# Side-chain replacements in a minibinder against a bacterial cupin domain-containing protein

The target is a bacterial cupin domain-containing protein.

Target sequence: MISRYSPEAEFHTSEQCHILELHNSPLDEGCSIARARVEPGVTTQLHALHGTAERYVILTGEGQVSLGGRETLTVGELDVVTIAAGESQCITNIGEQDLVFLCVCTPRFRQENYVNLEP

Starting binder sequence: RTLTYTAEISDPSDDVEVTTEDGDDRVIFEITNTKDDDVYRPFLLKVTLDVPNPQATATPDDGGSARMGVVGNEATLQAMLMDGDSARLEVRR

Predicted starting complex, target first:
């Protein structure tokens, strides 16, 4: 099975990042992969994924990630952020170029599991 | 009363079919991957309305994937679809 790369399907979300699904299929319940792109100085919406763990694999740029409300960690290229199912998360682009990372979800991302935690 | 909107699809070629159903203060879009090559493709449907903050609901086909967002007067559906799979976006005033 091939999931086709089509960058023209990227869109800016209310999460404050640009998202492109790279792989998300009901035929592969165990895993999905999206690309996220965050503009300089932007912080993504604080959120959690119900029932799904997530990994950010940093491809380009510098980020400051917040997990579980109080953990702030600086991340760069090929660093991996592991986020437990139900754990709150947001990331800030602290660099001068776009922060680009893969979002690997296990099991696959489903929109109904997204919980917005902003007040 | 009907909604005033424009709609764009990321791939207007033979790979995708878009149908619409207009209703009272709502419109439903259905996008379908028309290829039969066993390749998943992401499609982006963007609907721009004449009113701010429309309500939007996305429904993938059984087991499909869809992401949806509303920013300002714009409702967006991104769906990964294979061989005849479809996704729906309902937008309301």
């Amino acid at each position: 099975m091939i999931s086709r790369y089509s960058p023209e399907a990227e869109f800016h979300t209310s999460e404050q990042c640009h998202i492109l699904e790279l792989h998300n299929s009901p035929l592969d319940e165990g895993c999905s992969i999206a690309r996220a792109r965050v503009e300089p100085g932007v912080t993504t919406q604080l959120h959690a994924l119900h029932g799904t763990a997530e990994r950010y694999v940093i491809l380009t740029g510098e980020g400051q990630v917040s997990l579980g409300g109080r953990e702030t960690l600086t991340v760069g290229e090929l660093d991996v952020v592991t986020i437990a199912a139900g754990e709150s998360q947001c990331i800030t682009n602290i660099g001068e170029q776009d922060l680009v990372f893969l979002c690997v979800c296990t099991p696959r991302f489903r929109q109904e599991n997204y919980v917005n935690l902003e007040p | 009363r009907t909604l005033t909107y424009t709609a764009e699809i990321s791939d207007p070629s033979d790979d995708v079919e878009v149908t619409t159903e207009d209703g009272d203060d709502r419109v439903i879009f259905e996008i379908t991957n028309t290829k039969d090559d066993d390749v998943y493709r992401p499609f982006l449907l963007k609907v721009t309305l004449d009113v701010p903050n429309p309500q939007a609901t996305a429904t993938p086909d059984d087991g499909g994937s869809a992401r949806m967002g509303v920013v300002g007067n714009e409702a967006t559906l991104q769906a990964m679809l294979m061989d005849g799979d479809s996704a729906r976006l309902e937008v309301r005033r």

All structures are computer models, and the effects on binding are estimates that have not been tested experimentally.

## 1. Arg67Lys and Val71Leu

In the starting binder, the first incumbent, strand residue Arg67 lies against target Phe11, Ile19 and Phe109 and forms a salt bridge with Glu21. Binder Val71 grazes target His12, Thr13 and Ser14. With Arg67Lys and Val71Leu, predicted target engagement falls sharply. The variant cannot be placed reliably on the target. Lysine keeps the charge but lacks arginine's flat guanidinium group, which may matter here, although Val71Leu could also be responsible.

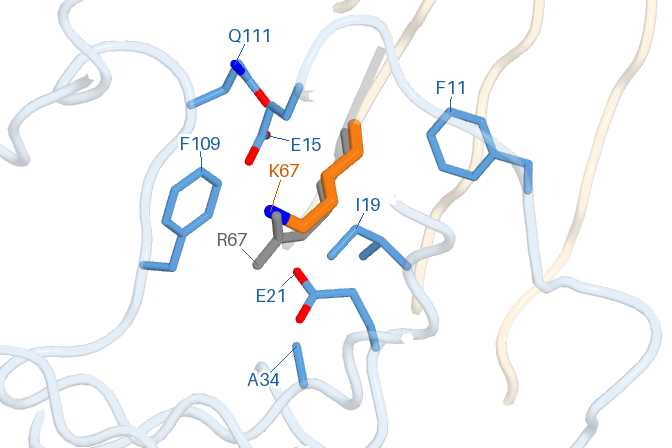
Arg67Lys near target Phe11, Ile19, Glu21 and Phe109, with the old side chain gray, the new one orange and target residues blue. Throughout, dashed lines are the polar contacts of just the one model drawn; some don't hold up in repeat predictions, and the text doesn't count them.

## 2. Met68Phe

Binder Met68 makes only glancing contact with target Gln111, a helix residue. The Met68Phe variant is predicted to bind more strongly and becomes the incumbent. Phe68 rests against Gln111 and gains a backbone hydrogen bond to it. A rigid ring probably offers the glutamine a broader surface than flexible methionine does.

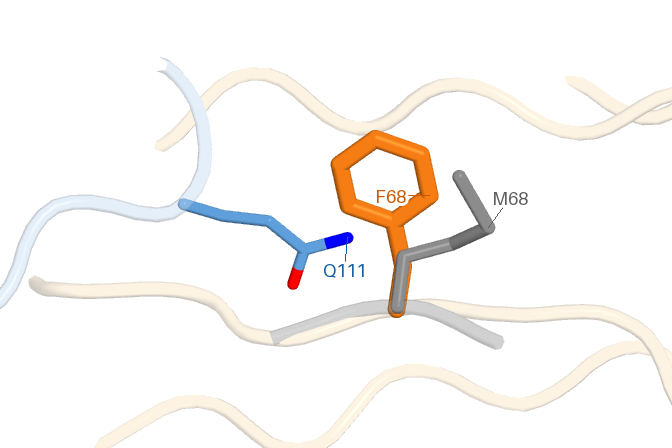
Met68Phe beside target Gln111.

## 3. Phe68Leu and Thr76Trp

Binder Phe68 engages target Gln111, while Thr76, on the next strand, touches target Phe11. According to the prediction, Phe68Leu and Thr76Trp make the binder worse at holding the target. Leu68 loses the hydrogen bond and most of the Gln111 contact, and Trp76 reaches no new partner. Binder Asp11 also approaches the like-charged target Glu8. Losing the ring at 68 is a plausible cause, but is not isolated.

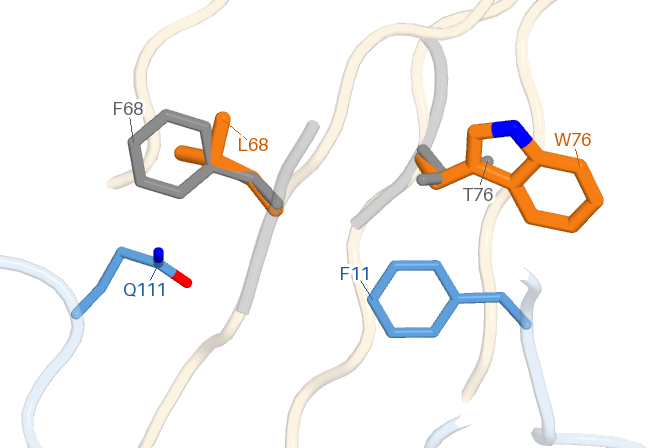
Phe68Leu and Thr76Trp with target Gln111 and Phe11.

## 4. Tyr40His

Binder loop residue Tyr40 contacts target Met1, Ser3 and Ser25, hydrogen-bonds to Ser25, and pairs its backbone with Ile2 and Arg4. Introduced into the incumbent, Tyr40His produces a large predicted loss in binding. His40 keeps the packing and backbone pairing but not the Ser25 bond, and binder Met80 leaves target Asn24. These modest changes do not readily explain so large a loss.

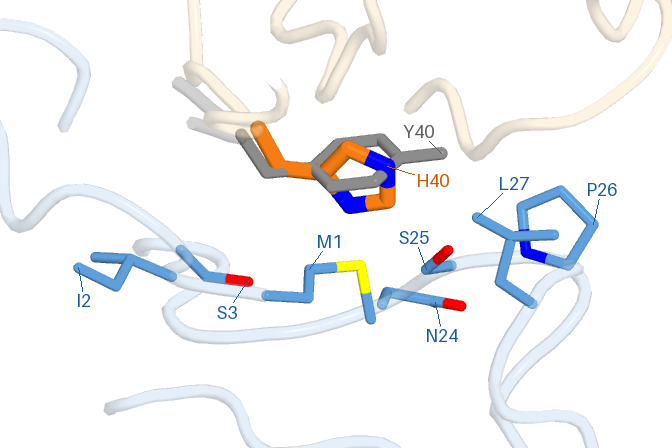
Tyr40His near target Met1, Ile2, Ser3 and Ser25.

## 5. Gly63Gln and Ser65Gly

Binder loop residue Gly63 brushes target Pro26, and strand residue Ser65 hydrogen-bonds to the backbone of target Asn24. For Gly63Gln with Ser65Gly, computed binding is greatly weakened. No dependable binding arrangement emerges. Removing the serine hydroxyl and adding bulk to the loop could each contribute.

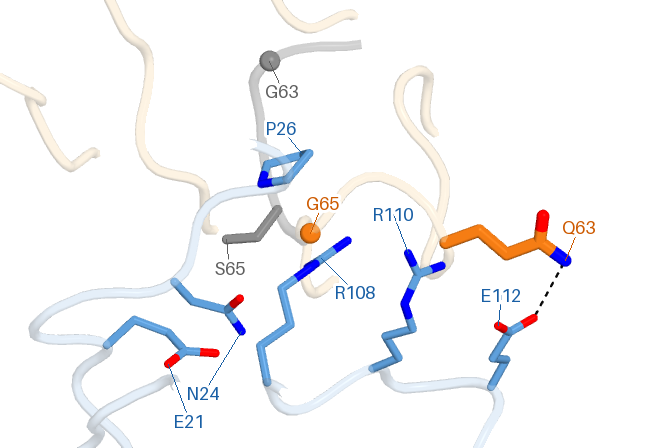
Ser65Gly and Gly63Gln near target Asn24 and Pro26.

## 6. Gly23Glu and Arg92Thr

Neither Gly23 nor Arg92, both in binder strands, touches the target consistently. When Gly23Glu and Arg92Thr are introduced, the predicted verdict is improvement, and both are carried forward. The new residues also stay clear of the target, though binder Val71 now meets target Ser14. Any benefit is presumably indirect, perhaps through the fold or the more negative charge; the contacts do not establish a cause.

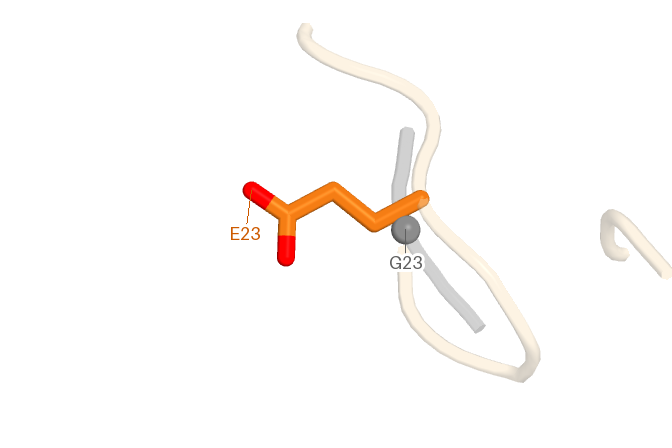
Gly23Glu, with no target residue close enough to be drawn.

## 7. Tyr40Leu and Ala66Val

Binder Tyr40 lies along the target's N-terminus and bonds to Ser25, while binder Ala66 just reaches target Gln111. With Tyr40Leu and Ala66Val, modeled target engagement improves, giving a new incumbent. Leu40 preserves the packing and backbone pairing without the Ser25 hydrogen bond, which therefore appears dispensable. Val66 remains peripheral, and binder Met82 gains contact with target Met1. Leucine may fit the N-terminus well, or valine may stiffen its strand; neither effect is isolated.

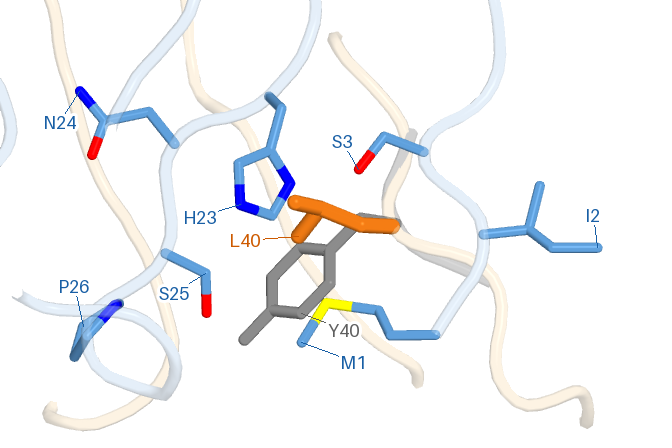
Tyr40Leu near target Met1, Ile2, Ser3 and Ser25.

## 8. Gly63Trp

Binder Gly63 skims target Ser25 and Pro26. The Gly63Trp variant is predicted to bind far more weakly than the incumbent. Trp63 lies against Pro26, and binder Asp38 gains bonds to target Met1 and Ile2. However, binder Ser65 loses its bond to target Asn24, and binder Arg67 loses packing against target Ile19 and Glu21. The added bulk probably shifts the binder away from its central contacts.

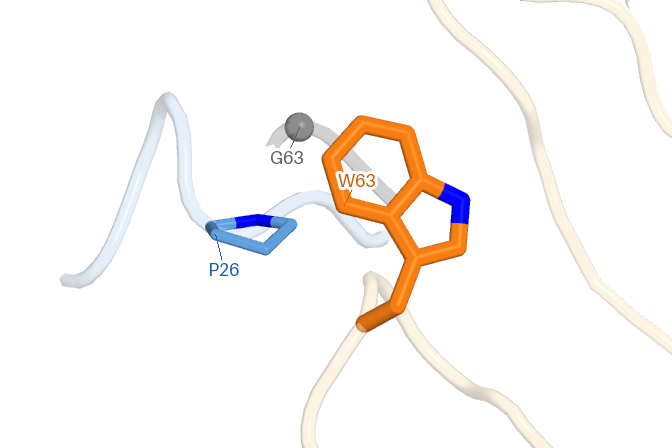
Gly63Trp beside target Pro26, with the old binder superimposed on the new pose.

## 9. Asp38His and Phe68Tyr

Binder loop residue Asp38 lightly touches target Met1 and Ile2, and binder Phe68 adjoins target Gln111. According to the prediction, Asp38His and Phe68Tyr leave the binder about as good at holding the target, so the incumbent stays. Tyr68 reproduces the Gln111 interactions, suggesting that either ring serves. His38 settles against Met1, while binder Leu40 loses target Ser25.

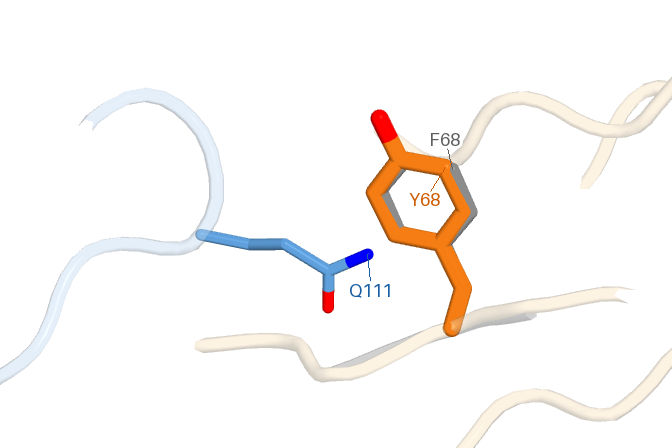
Phe68Tyr beside target Gln111.

## 10. Arg41Tyr and Phe43Tyr

Binder strand residue Arg41 sits near the like-charged target Arg4, and binder Phe43 grazes target Ala9. Introduced together, Arg41Tyr and Phe43Tyr produce essentially no net change in predicted binding and are not kept. Tyr41 exchanges the charge clash for packing against Arg4, Tyr43 stays marginal, and binder Leu40 loses target Ser25. The repulsion may cost little, or gains and losses may cancel.

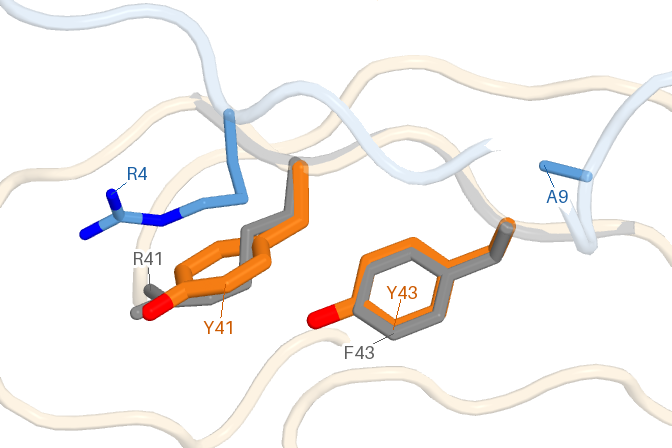
Arg41Tyr and Phe43Tyr with target Arg4 and Ala9.

## 11. Gly84Asp

Binder strand residue Gly84 has no persistent target contact. For Gly84Asp, computed binding is weakened relative to the incumbent. Asp84 does not reach the target either, so contacts offer no explanation. The backbone here may need a conformation that suits glycine.

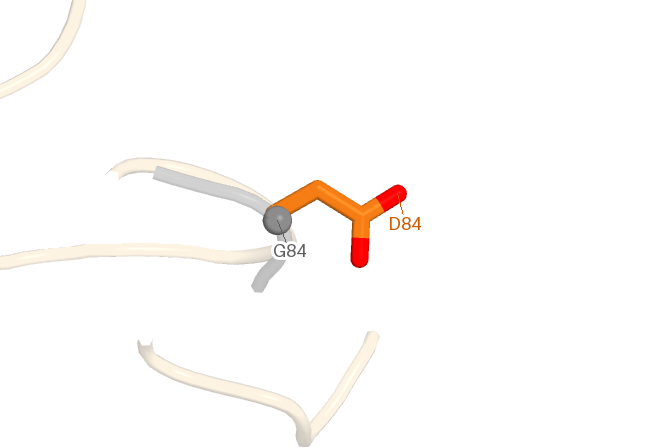
Gly84Asp, with no target residue within drawing range.

## 12. Arg67Met and Gln78Asn

Binder Arg67 pairs with target Glu21, and Gln78, on the next strand, hydrogen-bonds to the backbone of target Ala9, Ile19 and Glu21. When Arg67Met and Gln78Asn are introduced, the expected verdict is impairment. Met67 touches target Phe11, Glu21, Phe109 and Gln111 but cannot form a salt bridge. The shorter Asn78 keeps only its Phe11 contact. The lost polar interactions probably matter, though their shares cannot be separated.

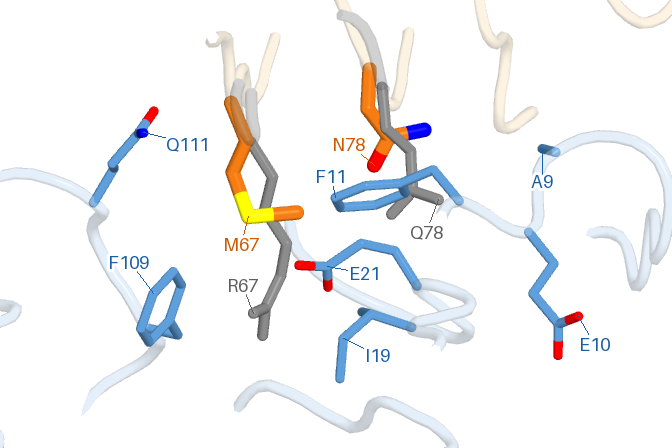
Arg67Met and Gln78Asn near target Ala9, Phe11, Ile19, Glu21 and Phe109.

## 13. Arg67Tyr

Binder Arg67 combines its salt bridge with packing against target Phe11, Ile19 and Phe109. With Arg67Tyr alone, predicted target engagement is reduced. Tyr67 retains the packing, reaches target Gln111 and hydrogen-bonds to target Glu15. These additions apparently do not compensate for losing the charge pairing with target Glu21.

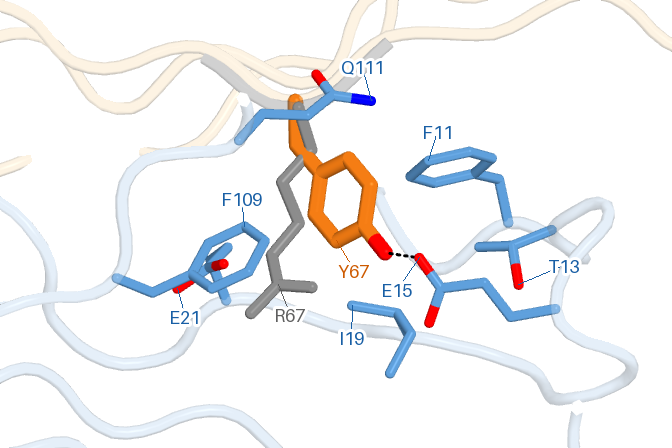
Arg67Tyr among target Phe11, Glu15, Ile19, Glu21, Phe109 and Gln111.

## 14. Ser65Val

Binder Ser65 touches target Asn24 and bonds to its backbone. The Ser65Val variant is predicted to bind more weakly. Val65 makes no lasting contact; binder Arg67 loses packing against target Ile19 and Glu21, and binder Phe68 against target Gln111. Despite some new contacts elsewhere, the small hydroxyl side chain seems needed to seat this strand.

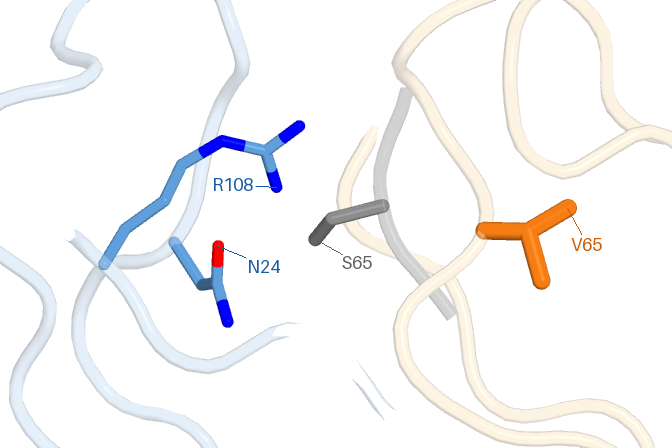
Ser65Val near target Asn24 and Arg108.

## 15. Gln78His

Binder Gln78 bridges the backbone of target Ala9, Ile19 and Glu21. According to the prediction, Gln78His makes the binder worse at holding the target. His78 keeps the bonds to Ala9 and Glu21 but misses Ile19, and binder Thr76 leaves target Phe11. The rigid ring probably cannot match the geometry of glutamine's amide.

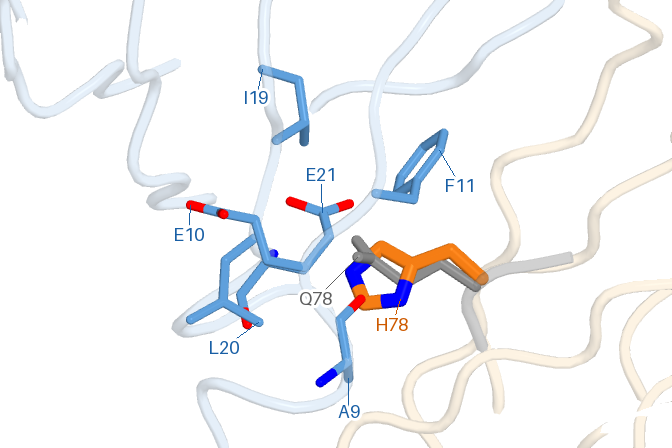
Gln78His among target Ala9, Phe11, Ile19 and Glu21.

## 16. Val39Thr and Thr76Glu

Binder loop residue Val39 touches target Arg4, and binder Thr76 touches target Phe11. Introduced into the incumbent, Val39Thr and Thr76Glu produce a predicted loss in binding. Both contacts persist and Thr39 adds target Ile2, while binder Val71 loses target Ser14. A carboxylate beside the nonpolar Phe11 may be unfavorable, but neither replacement is tested alone.

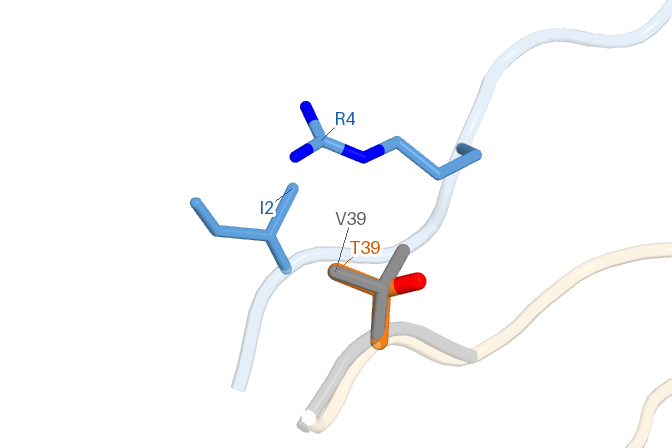
Val39Thr beside target Ile2 and Arg4.

## 17. Leu40Phe and Phe43Thr

Binder Leu40 lies against target Met1, Ser3 and Ser25, while binder Phe43 is at the fringe of target Ala9. For Leu40Phe with Phe43Thr, computed binding is greatly weakened. Both positions keep their contacts, and binder Ser10 even gains a bond to the backbone of target Glu8, so the interface does not explain the result. Removing the ring at 43 might disturb the binder's own fold.

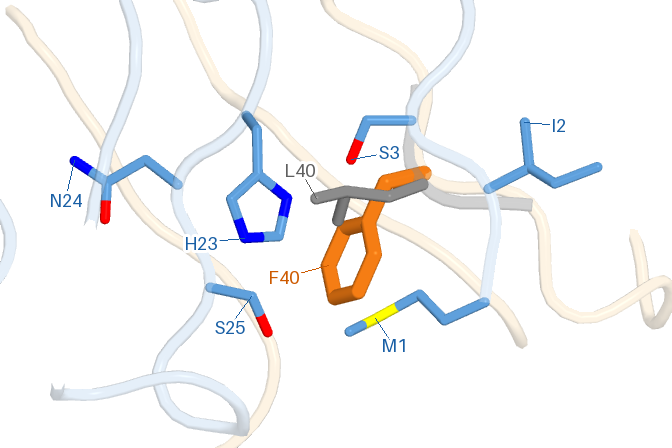
Leu40Phe near target Met1, Ile2, Ser3 and Ser25.

## 18. Val39Ile and Pro42Met

Binder Val39 adjoins target Arg4, and binder strand residue Pro42 nestles against target Ser6 and Ala9. When Val39Ile and Pro42Met are introduced, the predicted verdict is impairment. Ile39 keeps Arg4. Met42 trades Ser6 for target Glu21, which binder Met80 no longer touches. The longer side chain may crowd its neighbor, although Val39Ile could contribute.

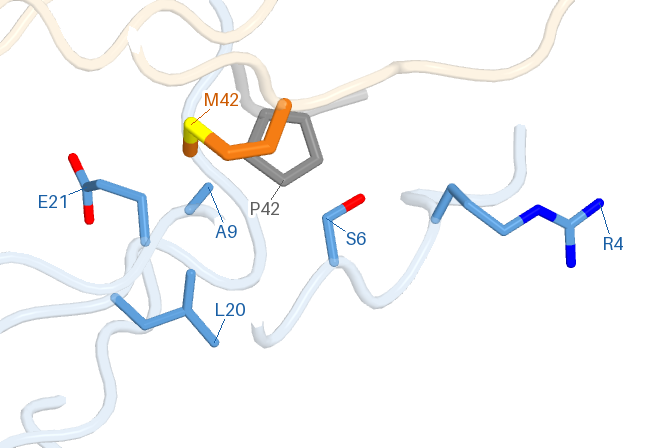
Pro42Met near target Ser6, Ala9 and Glu21.

## Final design and target preferences

The best design is variant 7, carrying Gly23Glu, Tyr40Leu, Ala66Val, Met68Phe and Arg92Thr. It is predicted to bind far better than the starting binder, with a confidently modeled interface.

Final binder sequence: RTLTYTAEISDPSDDVEVTTEDEDDRVIFEITNTKDDDVLRPFLLKVTLDVPNPQATATPDDGGSVRFGVVGNEATLQAMLMDGDSARLEVTR

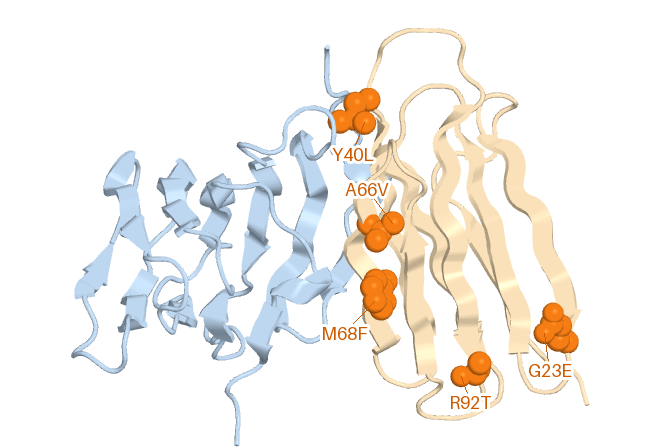
The final complex, with the target pale blue, the binder pale orange and side chains that differ from the start as orange spheres.

At the center of the interface, the predictions favor precise polar interactions. Binder position 67 suits arginine, which pairs with target Glu21 while lying across Phe11, Ile19 and Phe109. Binder position 78 suits glutamine, which reaches the backbone of target Ala9, Ile19 and Glu21, and position 65 suits serine, which bonds to target Asn24.

Around this center, they favor an aromatic ring at binder position 68 against target Gln111. At binder position 40, the backbone pairs with target Ile2 and Arg4; leucine or tyrosine serves, whereas histidine fares poorly. Binder Pro42 and Leu44 supply nonpolar contact with target Ala9, Thr76 with target Phe11, and Met80 with the target stretch from Glu21 to Asn24.

The predictions argue against bulk at binder Gly63, aspartate at binder Gly84, and giving up the central salt bridge or hydrogen bonds for extra packing.